# Reshaping a nanobody against a cyanobacterial PadR domain

The surface covered by this nanobody (VHH) combined the end of a helix, the loop after it and a stretch of β-strands, with hydrophobic side chains scattered among charged and polar ones. It belonged to a PadR N-terminal domain-containing transcription regulator from Cyanophyceae. All structures and binding outcomes here were predicted by computer, and none was measured.

Target sequence: MAKYKTNEVIVLSALEEDLLTVLMGKGEQYGLKILEIVNQARQLYKIPELKIGSLYPTLQRMEKQNLIVSQQLECRRYYSITAYGRDALTSTNAYRKQLAEYSGDLI

Starting nanobody: QVQLVETGGGLVQPGGSLKLSCAASGSISDDYRVGWYRQAPGKQRELVATMYSEDYTSSEDSVKGRFTISRDNAKNTVYLQMNSLKPEDTAVYYCNALKLTPGAESYWGQGTQVTVSS

A model of the two together, with the target as the first chain:
């Protein structure tokens, strides 16, 4: 079996990080529930709402990048984080921590 | 190819408990997550709880605190402990194994009936 070269997604966008964080913490979930969870947090921190028009294209791109997989179950499409997605989330967190450490005069 | 068999369903009074089992015929590696879904009469099938690994599980808000997913590695079996059962928990419960790799392969059991009625 030939090993394929994975897409090297070592730093996620803010939205990708949010979506993987939800899937990491809540587990497998359908799109509108993911949206609800993100928006509960955004409302608490007075961040503008995430819209359906941003959510689903991002989920589609993330699936093409193997960060998530999904399955259709009647009226709902459920999304799950992959091992690559967990690695990407870890790498993104590590990068941000490293950046903060290099910038650490005030932190 | 993975085959899944659910057992443990039955009739129980409100407030009672049941423990469902999902036995796999093949090895369920870390590449798979095992989930429990349920389908009540006239409703669509919905997710109940998910296990990615022994230390990484979740359950839906409607059952949180009442249902717990666990695993017995020696028996290659995943369990759903259902406590404080309510009539609205009445459903056919399905075990699902989803491979978390490109091309996502999904395997379903036949389902086991849970009926909560006085």
């Amino acid at each position: 079996m030939a090993k394929y070269k994975t897409n090297e997604v070592i730093v996620l966008s803010a939205l990708e990080e949010d979506l993987l964080t939800v899937l990491m913490g809540k587990g497998e979930q359908y799109g509108l529930k993911i949206l609800e969870i993100v928006n509960q947090a955004r409302q608490l921190y007075k961040i503008p709402e995430l819209k359906i028009g941003s959510l689903y294209p991002t989920l589609q791109r993330m699936e093409k990048q193997n960060l998530i997989v999904s399955q259709q179950l009647e009226c709902r499409r459920y999304y799950s984080i992959t091992a690559y997605g967990r690695d990407a989330l870890t790498s993104t967190n590590a990068y941000r921590k490293q950046l903060a450490e290099y910038s650490g005069d005030l932190i | 190819q993975v085959q899944l068999v659910e057992t443990g369903g039955g009739l129980v009074q409100p407030g009672g408990s049941l423990k469902l089992s999902c036995a796999a015929s093949g090895s369920i590696s870390d590449d798979y997550r095992v989930g429990w879904y349920r389908q009540a009469p006239g409703k669509q099938r919905e997710l109940v709880a998910t296990m990615y690994s022994e230390d990484y599980t979740s359950s839906e808000d409607s059952v949180k605190g009442r249902f717990t997913i666990s695993r017995d590695n020696a028996k290659n079996t995943v369990y759903l402990q259902m406590n404080s059962l309510k009539p609205e928990d009445t459903a056919v419960y399905y075990c699902n194994a989803l491979k978390l790799t490109p091309g996502a392969e999904s395997y379903w059991g036949q389902g086991t009936q849970v009926t909560v009625s006085s």

Numbering runs sequentially along each chain and follows no antibody scheme. At the start, the binder's CDR2 lay against target M24 through E28, while CDR1 R33 formed a salt bridge with target E28. CDR3 reached target N66, V69, Q71 and T82, and the framework covered target L73, E74 and Y78. Each candidate was built on and compared with the baseline, the best design up to that point.

## T50->K + Y52->E + L100->R

In CDR2, T50 grazed target E28, while Y52 packed on target G27 and hydrogen-bonded to the E28 backbone. CDR3 L100 rested on target T82.

Predicted affinity diminished relative to the baseline, which was kept. No reliable pose emerged, so the new contacts were unknown. Three charges arrived together, and E52 may have been repelled by target E28.

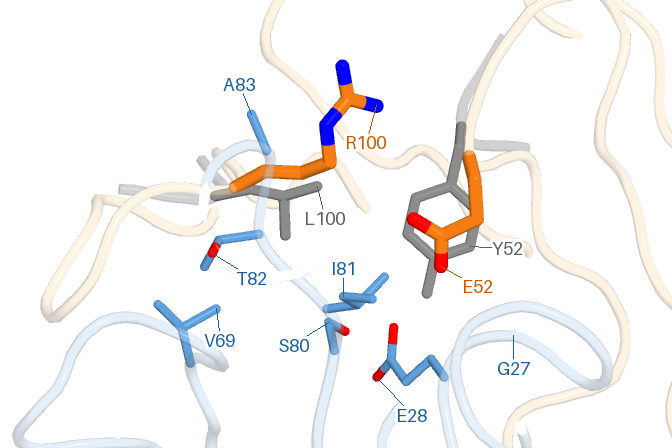
Y52->E and L100->R overlaid on the earlier pose near target G27, E28 and T82, with old side chains gray, new ones orange and target residues blue. Throughout, dashed lines are the polar contacts of just the one model drawn; a bond that most other predictions lack is treated as absent in the text.

## R33->G + A104->R

R33 supplied the salt bridge to target E28, and CDR3 A104 packed on target V69.

The modelled interface was far worse than the baseline's, and the candidate was dropped without a trustworthy pose. Glycine cannot form a salt bridge, and arginine is long and charged for a small hydrophobic contact, so either could have been responsible.

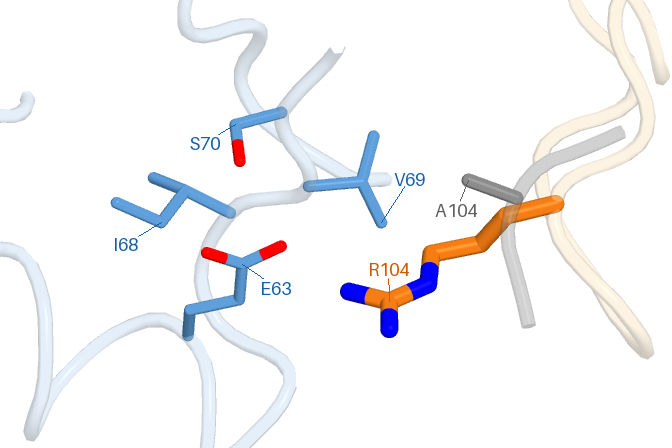
A104->R overlaid on the earlier pose near target E63, I68, V69 and S70.

## L100->H + T101->M

Within CDR3, L100 lay on target T82 and T101 only brushed target N66 and V69.

Against the target, this pair made for a worse predicted binder and was discarded. Its placement was uncertain. Polar histidine may have suited the threonine's methyl group less well than leucine, though the methionine could also have contributed.

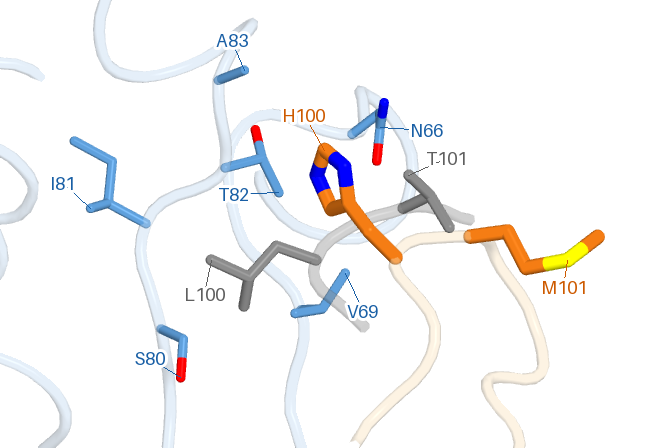
L100->H and T101->M near target N66, V69 and T82.

## Y56->M + L98->V + L100->F

CDR2 Y56 packed on target M24 and R86 and hydrogen-bonded to the M24 backbone. In CDR3, L98 touched target Q71 and L100 touched target T82.

With these substitutions, expected affinity fell sharply, and the baseline stood. The model found no dependable pose. Three packing residues changed shape at once, which suggested that staying hydrophobic was not enough to preserve the fit.

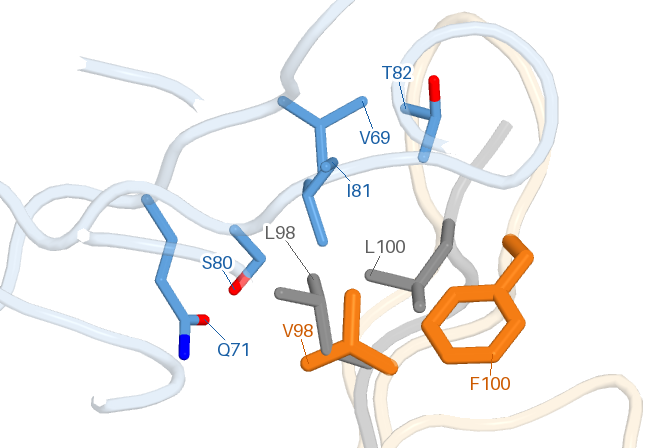
L100->F and L98->V overlaid on the earlier pose near target V69, Q71 and T82.

## Y56->S + S58->F

Y56 covered target M24 and R86, while nearby S58 hydrogen-bonded to the backbone of target K26.

The outcome was a predicted gain in binding, and this candidate became the baseline. F58 spread across target M24, G25, K26 and G27. S56 made no lasting contact, and binder Y52 stopped packing on target G27, now resting on I81. Glycines leave backbone exposed for a flat ring to lie on, and that broad contact probably outweighed the lost hydrogen bonds, although neither substitution was tested alone.

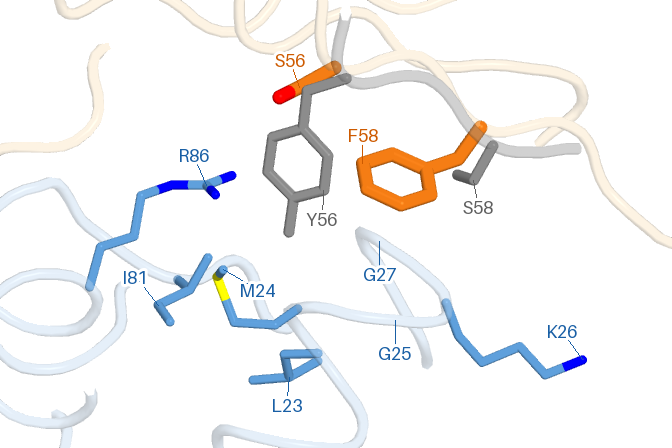
S58->F and Y56->S near target M24, G25, K26, G27 and R86.

## R33->W + Y52->L + A104->Y

R33 paired with target E28, Y52 packed on target I81, and A104 sat against target V69.

The bottom line was much poorer predicted binding, so none was kept. No convincing pose was available to show why. Tryptophan removed the positive charge, and tyrosine may have crowded the space that alanine had occupied.

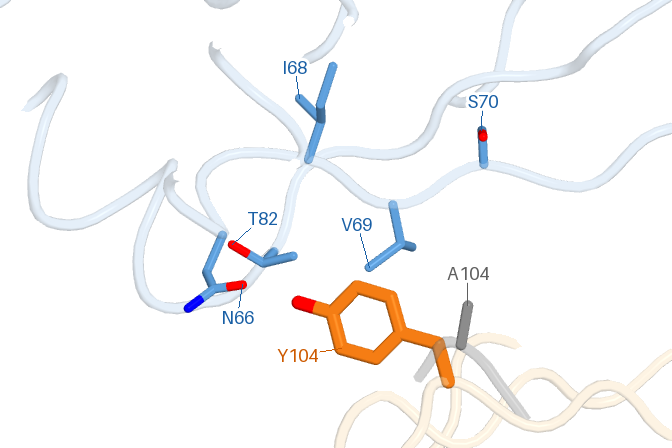
A104->Y overlaid on the earlier pose near target N66, V69 and T82.

## Y52->F + F58->D

Both positions lay in CDR2, with Y52 on target I81 and F58 along target M24 through G27.

Computed affinity diminished greatly, leaving the baseline in place and the candidate's pose unresolved. Position 52 lost only a hydroxyl, whereas position 58 traded a whole ring for a small acid. The latter seemed the likelier cause, despite the positive charge of neighboring target K26.

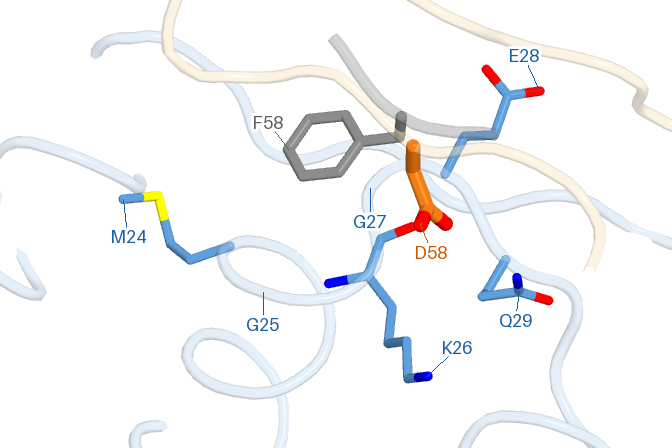
F58->D overlaid on the earlier pose near target M24 through Q29.

## T50->Q + Y52->A + S106->T

T50 lightly touched target E28, Y52 lay on target I81, and CDR3 S106 hydrogen-bonded to target Q71.

The predicted interface came out far worse, and the candidate was set aside with no credible pose. Alanine removed most of the packing surface at 52. Threonine kept a hydroxyl at 106, but its extra methyl group may have hindered the hydrogen bond.

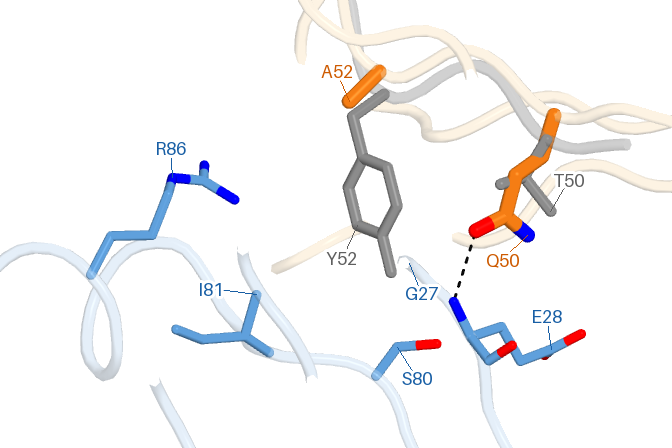
Y52->A and T50->Q near target G27, E28 and I81.

## R33->K + L100->F + S106->A

The original residues provided the salt bridge to target E28, packing on target T82 and a hydrogen bond to target Q71, respectively.

Together, the substitutions made for a worse binder in the model and were not adopted. K33 kept the salt bridge and touched target S80, F100 reached target V69 as well as T82, and A106 merely packed on target Q71. Binder Y37 gained contacts with target E28 and Q71, and L47 with G27, but both left target Y78. Binder Q39 also lost its hydrogen bond to target E74. These framework losses and the missing serine hydroxyl plausibly outweighed the new contacts.

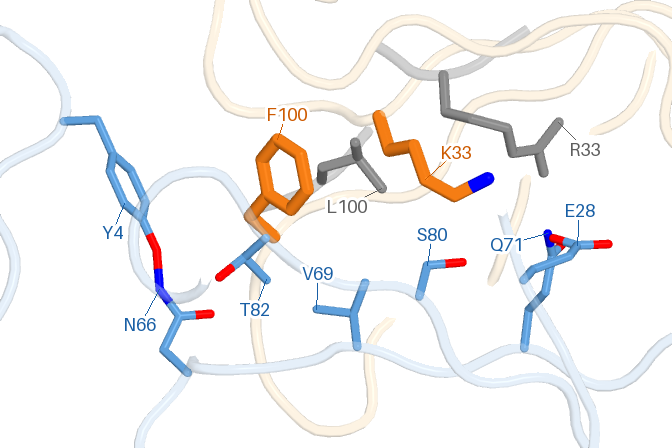
L100->F and R33->K near target E28, V69, S80 and T82.

## D30->S + S56->F + E105->P

None of the three, D30 in CDR1, S56 in CDR2 or E105 in CDR3, had a persistent contact with the target.

With this set, predicted affinity rose, and all three were carried forward. F56 packed on target M24 and R86, where the starting tyrosine had been, while S30 and P105 stayed out of contact. An aromatic ring suits both methionine and the flat end of arginine, making F56 the most visible explanation. Removing two acids or stiffening CDR3 with proline might also have helped.

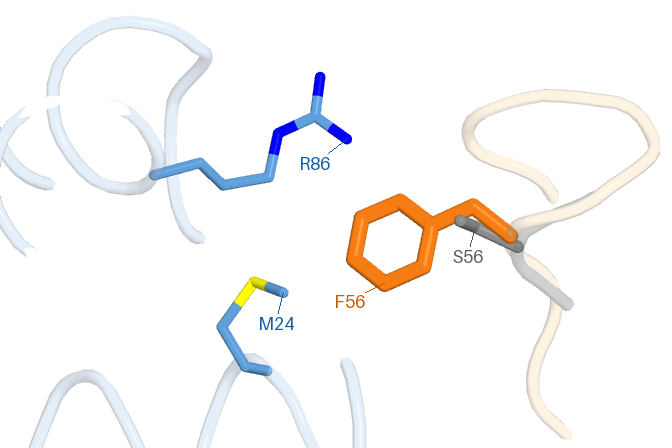
S56->F near target M24 and R86.

## R33->H + L98->I

R33 was paired with target E28, and L98 packed on target Q71.

The outcome was a large loss of predicted binding, and the baseline was retained. The complex could not be modelled with confidence. Histidine is shorter than arginine and mostly neutral, so it probably could not sustain the salt bridge. Isoleucine's different branching may have added to the cost.

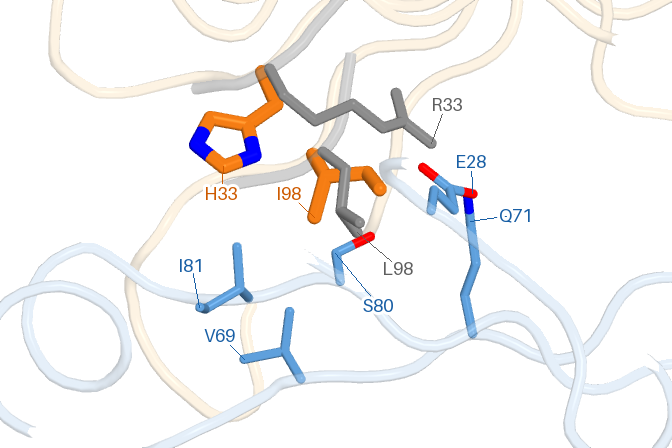
L98->I and R33->H overlaid on the earlier pose near target E28 and Q71.

## R33->D + N96->P + S106->H

Alongside the bridge from R33 to target E28, CDR3 residues N96 and S106 each hydrogen-bonded to target Q71.

In short, expected binding was far poorer, and the candidate was rejected without a settled pose. Aspartate would have faced a like charge, proline could not reproduce asparagine's hydrogen bond, and histidine was much bulkier than serine. Any of these could have disrupted the polar contacts.

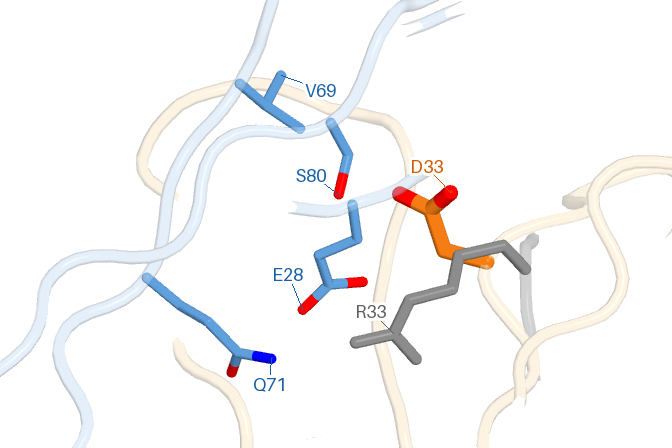
R33->D overlaid on the earlier pose near target E28, Q71 and S80.

## V34->F + E54->P

Neither CDR1 V34 nor CDR2 E54 touched the target consistently.

Predicted affinity improved, and this pair entered the baseline. F34 and P54 made no steady target contacts either, so contacts did not explain the gain. Altered packing within the nanobody or a more rigid CDR2 remained possibilities.

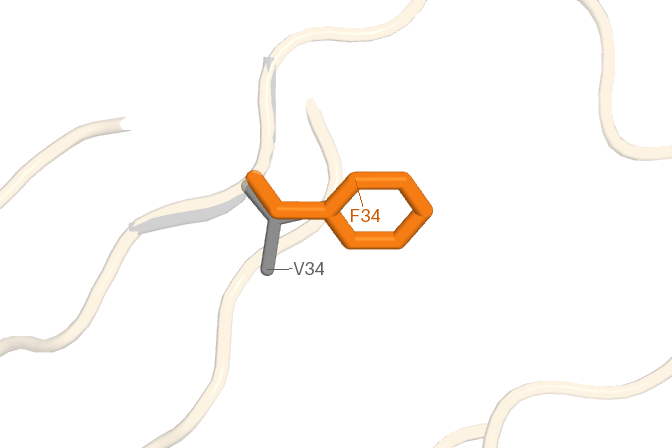
V34->F, with no target residue near enough to be drawn.

## S30->V + F56->L + F58->A

S30 was out of contact, F56 covered target M24 and R86, and F58 lay along target M24 through G27.

The computed interface was worse than the baseline's, so both rings were kept. V30 made no steady contact, L56 retained only target R86, and A58 only target K26. Binder Y52 gained packing and a backbone hydrogen bond at target G27, apparently too little to compensate. Neither smaller side chain covered target M24, which supported the case for aromatic packing there.

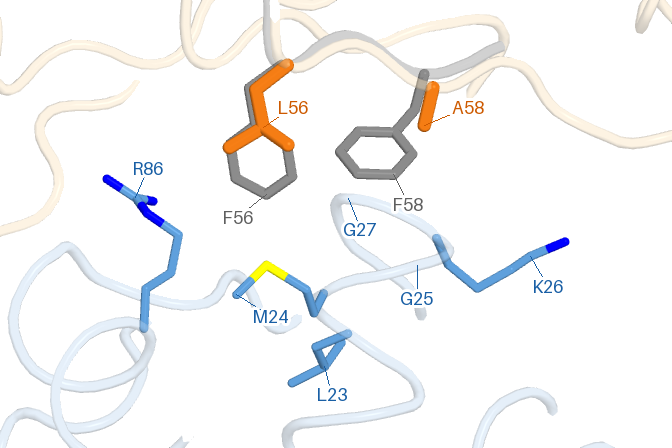
F58->A and F56->L near target M24, K26, G27 and R86.

## Y52->L + F56->Y + L100->W

By now Y52 only skimmed target G27, E28, S80 and I81. F56 packed on target M24 and R86, and L100 on target T82.

This combination made for a much worse predicted binder and was not kept. The pose shifted: W100 reached target V69 and T82, but Y56 and L52 barely met the target. Binder R33 and Y37 gained contacts, while Y37 and L47 lost target Y78 and T50 lost its packing on target E28. As with F100 earlier, a larger residue at 100 coincided with loss of the Y78 contacts, hinting that bulk there displaced the binder.

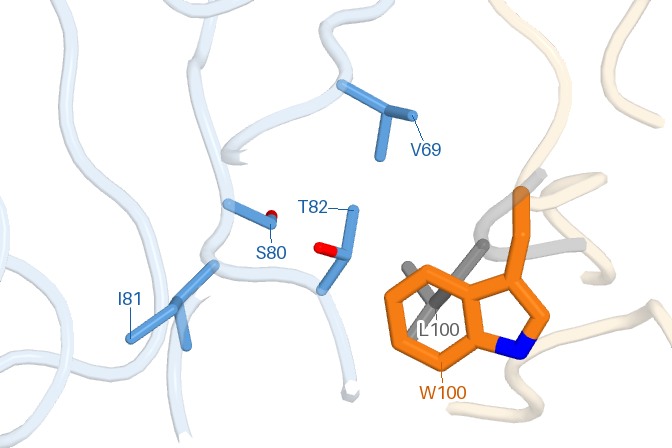
L100->W near target V69, S80, I81 and T82.

## R33->L + T50->F + L98->Q

R33 and T50 both met target E28, through a salt bridge and packing respectively, while L98 lay on target Q71.

With these substitutions, modelled affinity fell steeply, and the baseline held. No pose was reliable. Two hydrophobic side chains beside target E28 may have buried its charge without a partner, and Q98 could have weakened the CDR3 packing.

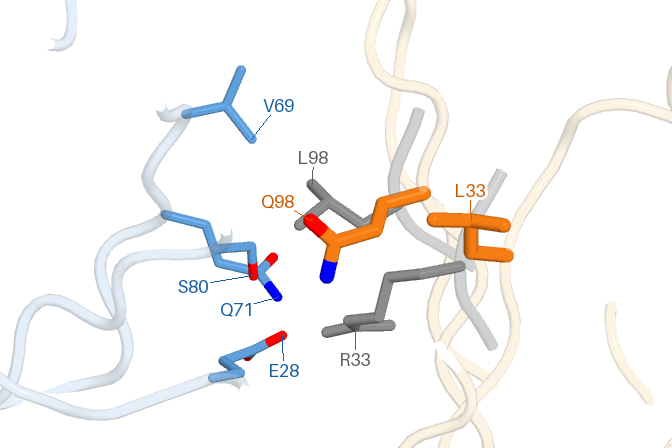
L98->Q and R33->L overlaid on the earlier pose near target E28 and Q71.

## R33->H + A104->D

R33 again held the salt bridge to target E28, and A104 the contact with target V69.

The result was a large predicted loss of binding, with no dependable pose, and the baseline was unchanged. Histidine probably weakened the charge pairing, while aspartate would have put an acid against a hydrophobic valine.

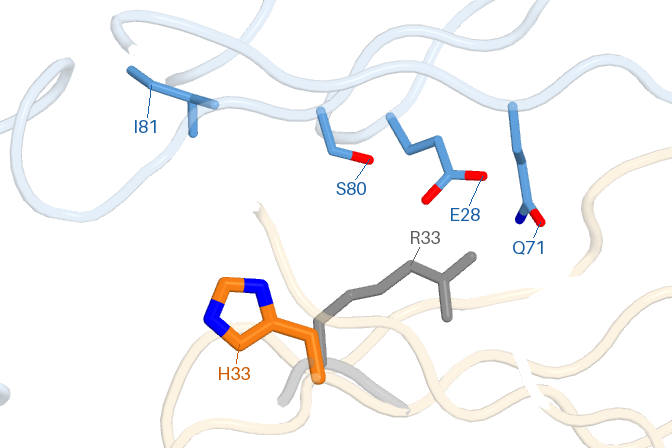
R33->H overlaid on the earlier pose near target E28, Q71 and S80.

## The resulting design

The best design carried D30->S + V34->F + E54->P + Y56->F + S58->F + E105->P. It was predicted to bind far better than the starting nanobody, with a confidently modelled interface.

Final nanobody: QVQLVETGGGLVQPGGSLKLSCAASGSISSDYRFGWYRQAPGKQRELVATMYSPDFTFSEDSVKGRFTISRDNAKNTVYLQMNSLKPEDTAVYYCNALKLTPGAPSYWGQGTQVTVSS

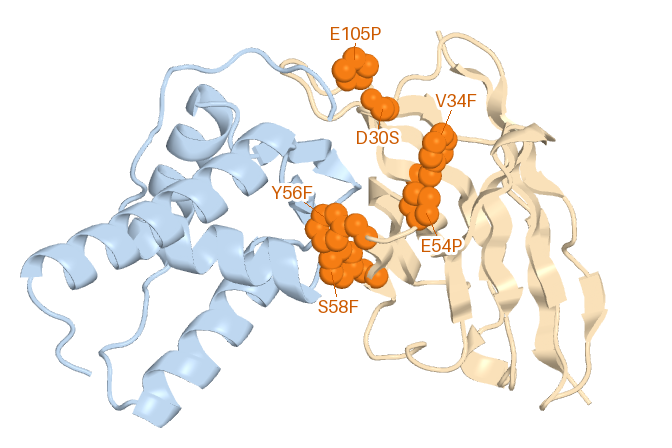
The whole final complex, with the target pale blue, the binder pale orange and side chains that differ from the start shown as orange spheres.

## What the target wanted

The predictions favored aromatic cover at the end of the target helix, with binder F58 on M24 through G27 and F56 on M24 and R86. They also favored arginine at binder position 33, opposite target E28. Every candidate replacing it fared worse, and only the one with lysine kept a reliable pose.

Along the strands, the preferred CDR3 kept polar N96 and S106 and hydrophobic L98 at target Q71, small A104 on V69, and L100 on T82. The unedited framework supplied Y37, R45, L47 and W108 around target L73 and Y78, along with Q39 at target E74 and D61 at target K26. S30, F34, P54 and P105 accompanied predicted gains without steady contacts.

The predictions argued against removing the charge at 33, shrinking both CDR2 phenylalanines, replacing Y52, or adding bulk or charge at 100 and 104. Because every candidate combined substitutions, these preferences remained inferences from recurring patterns.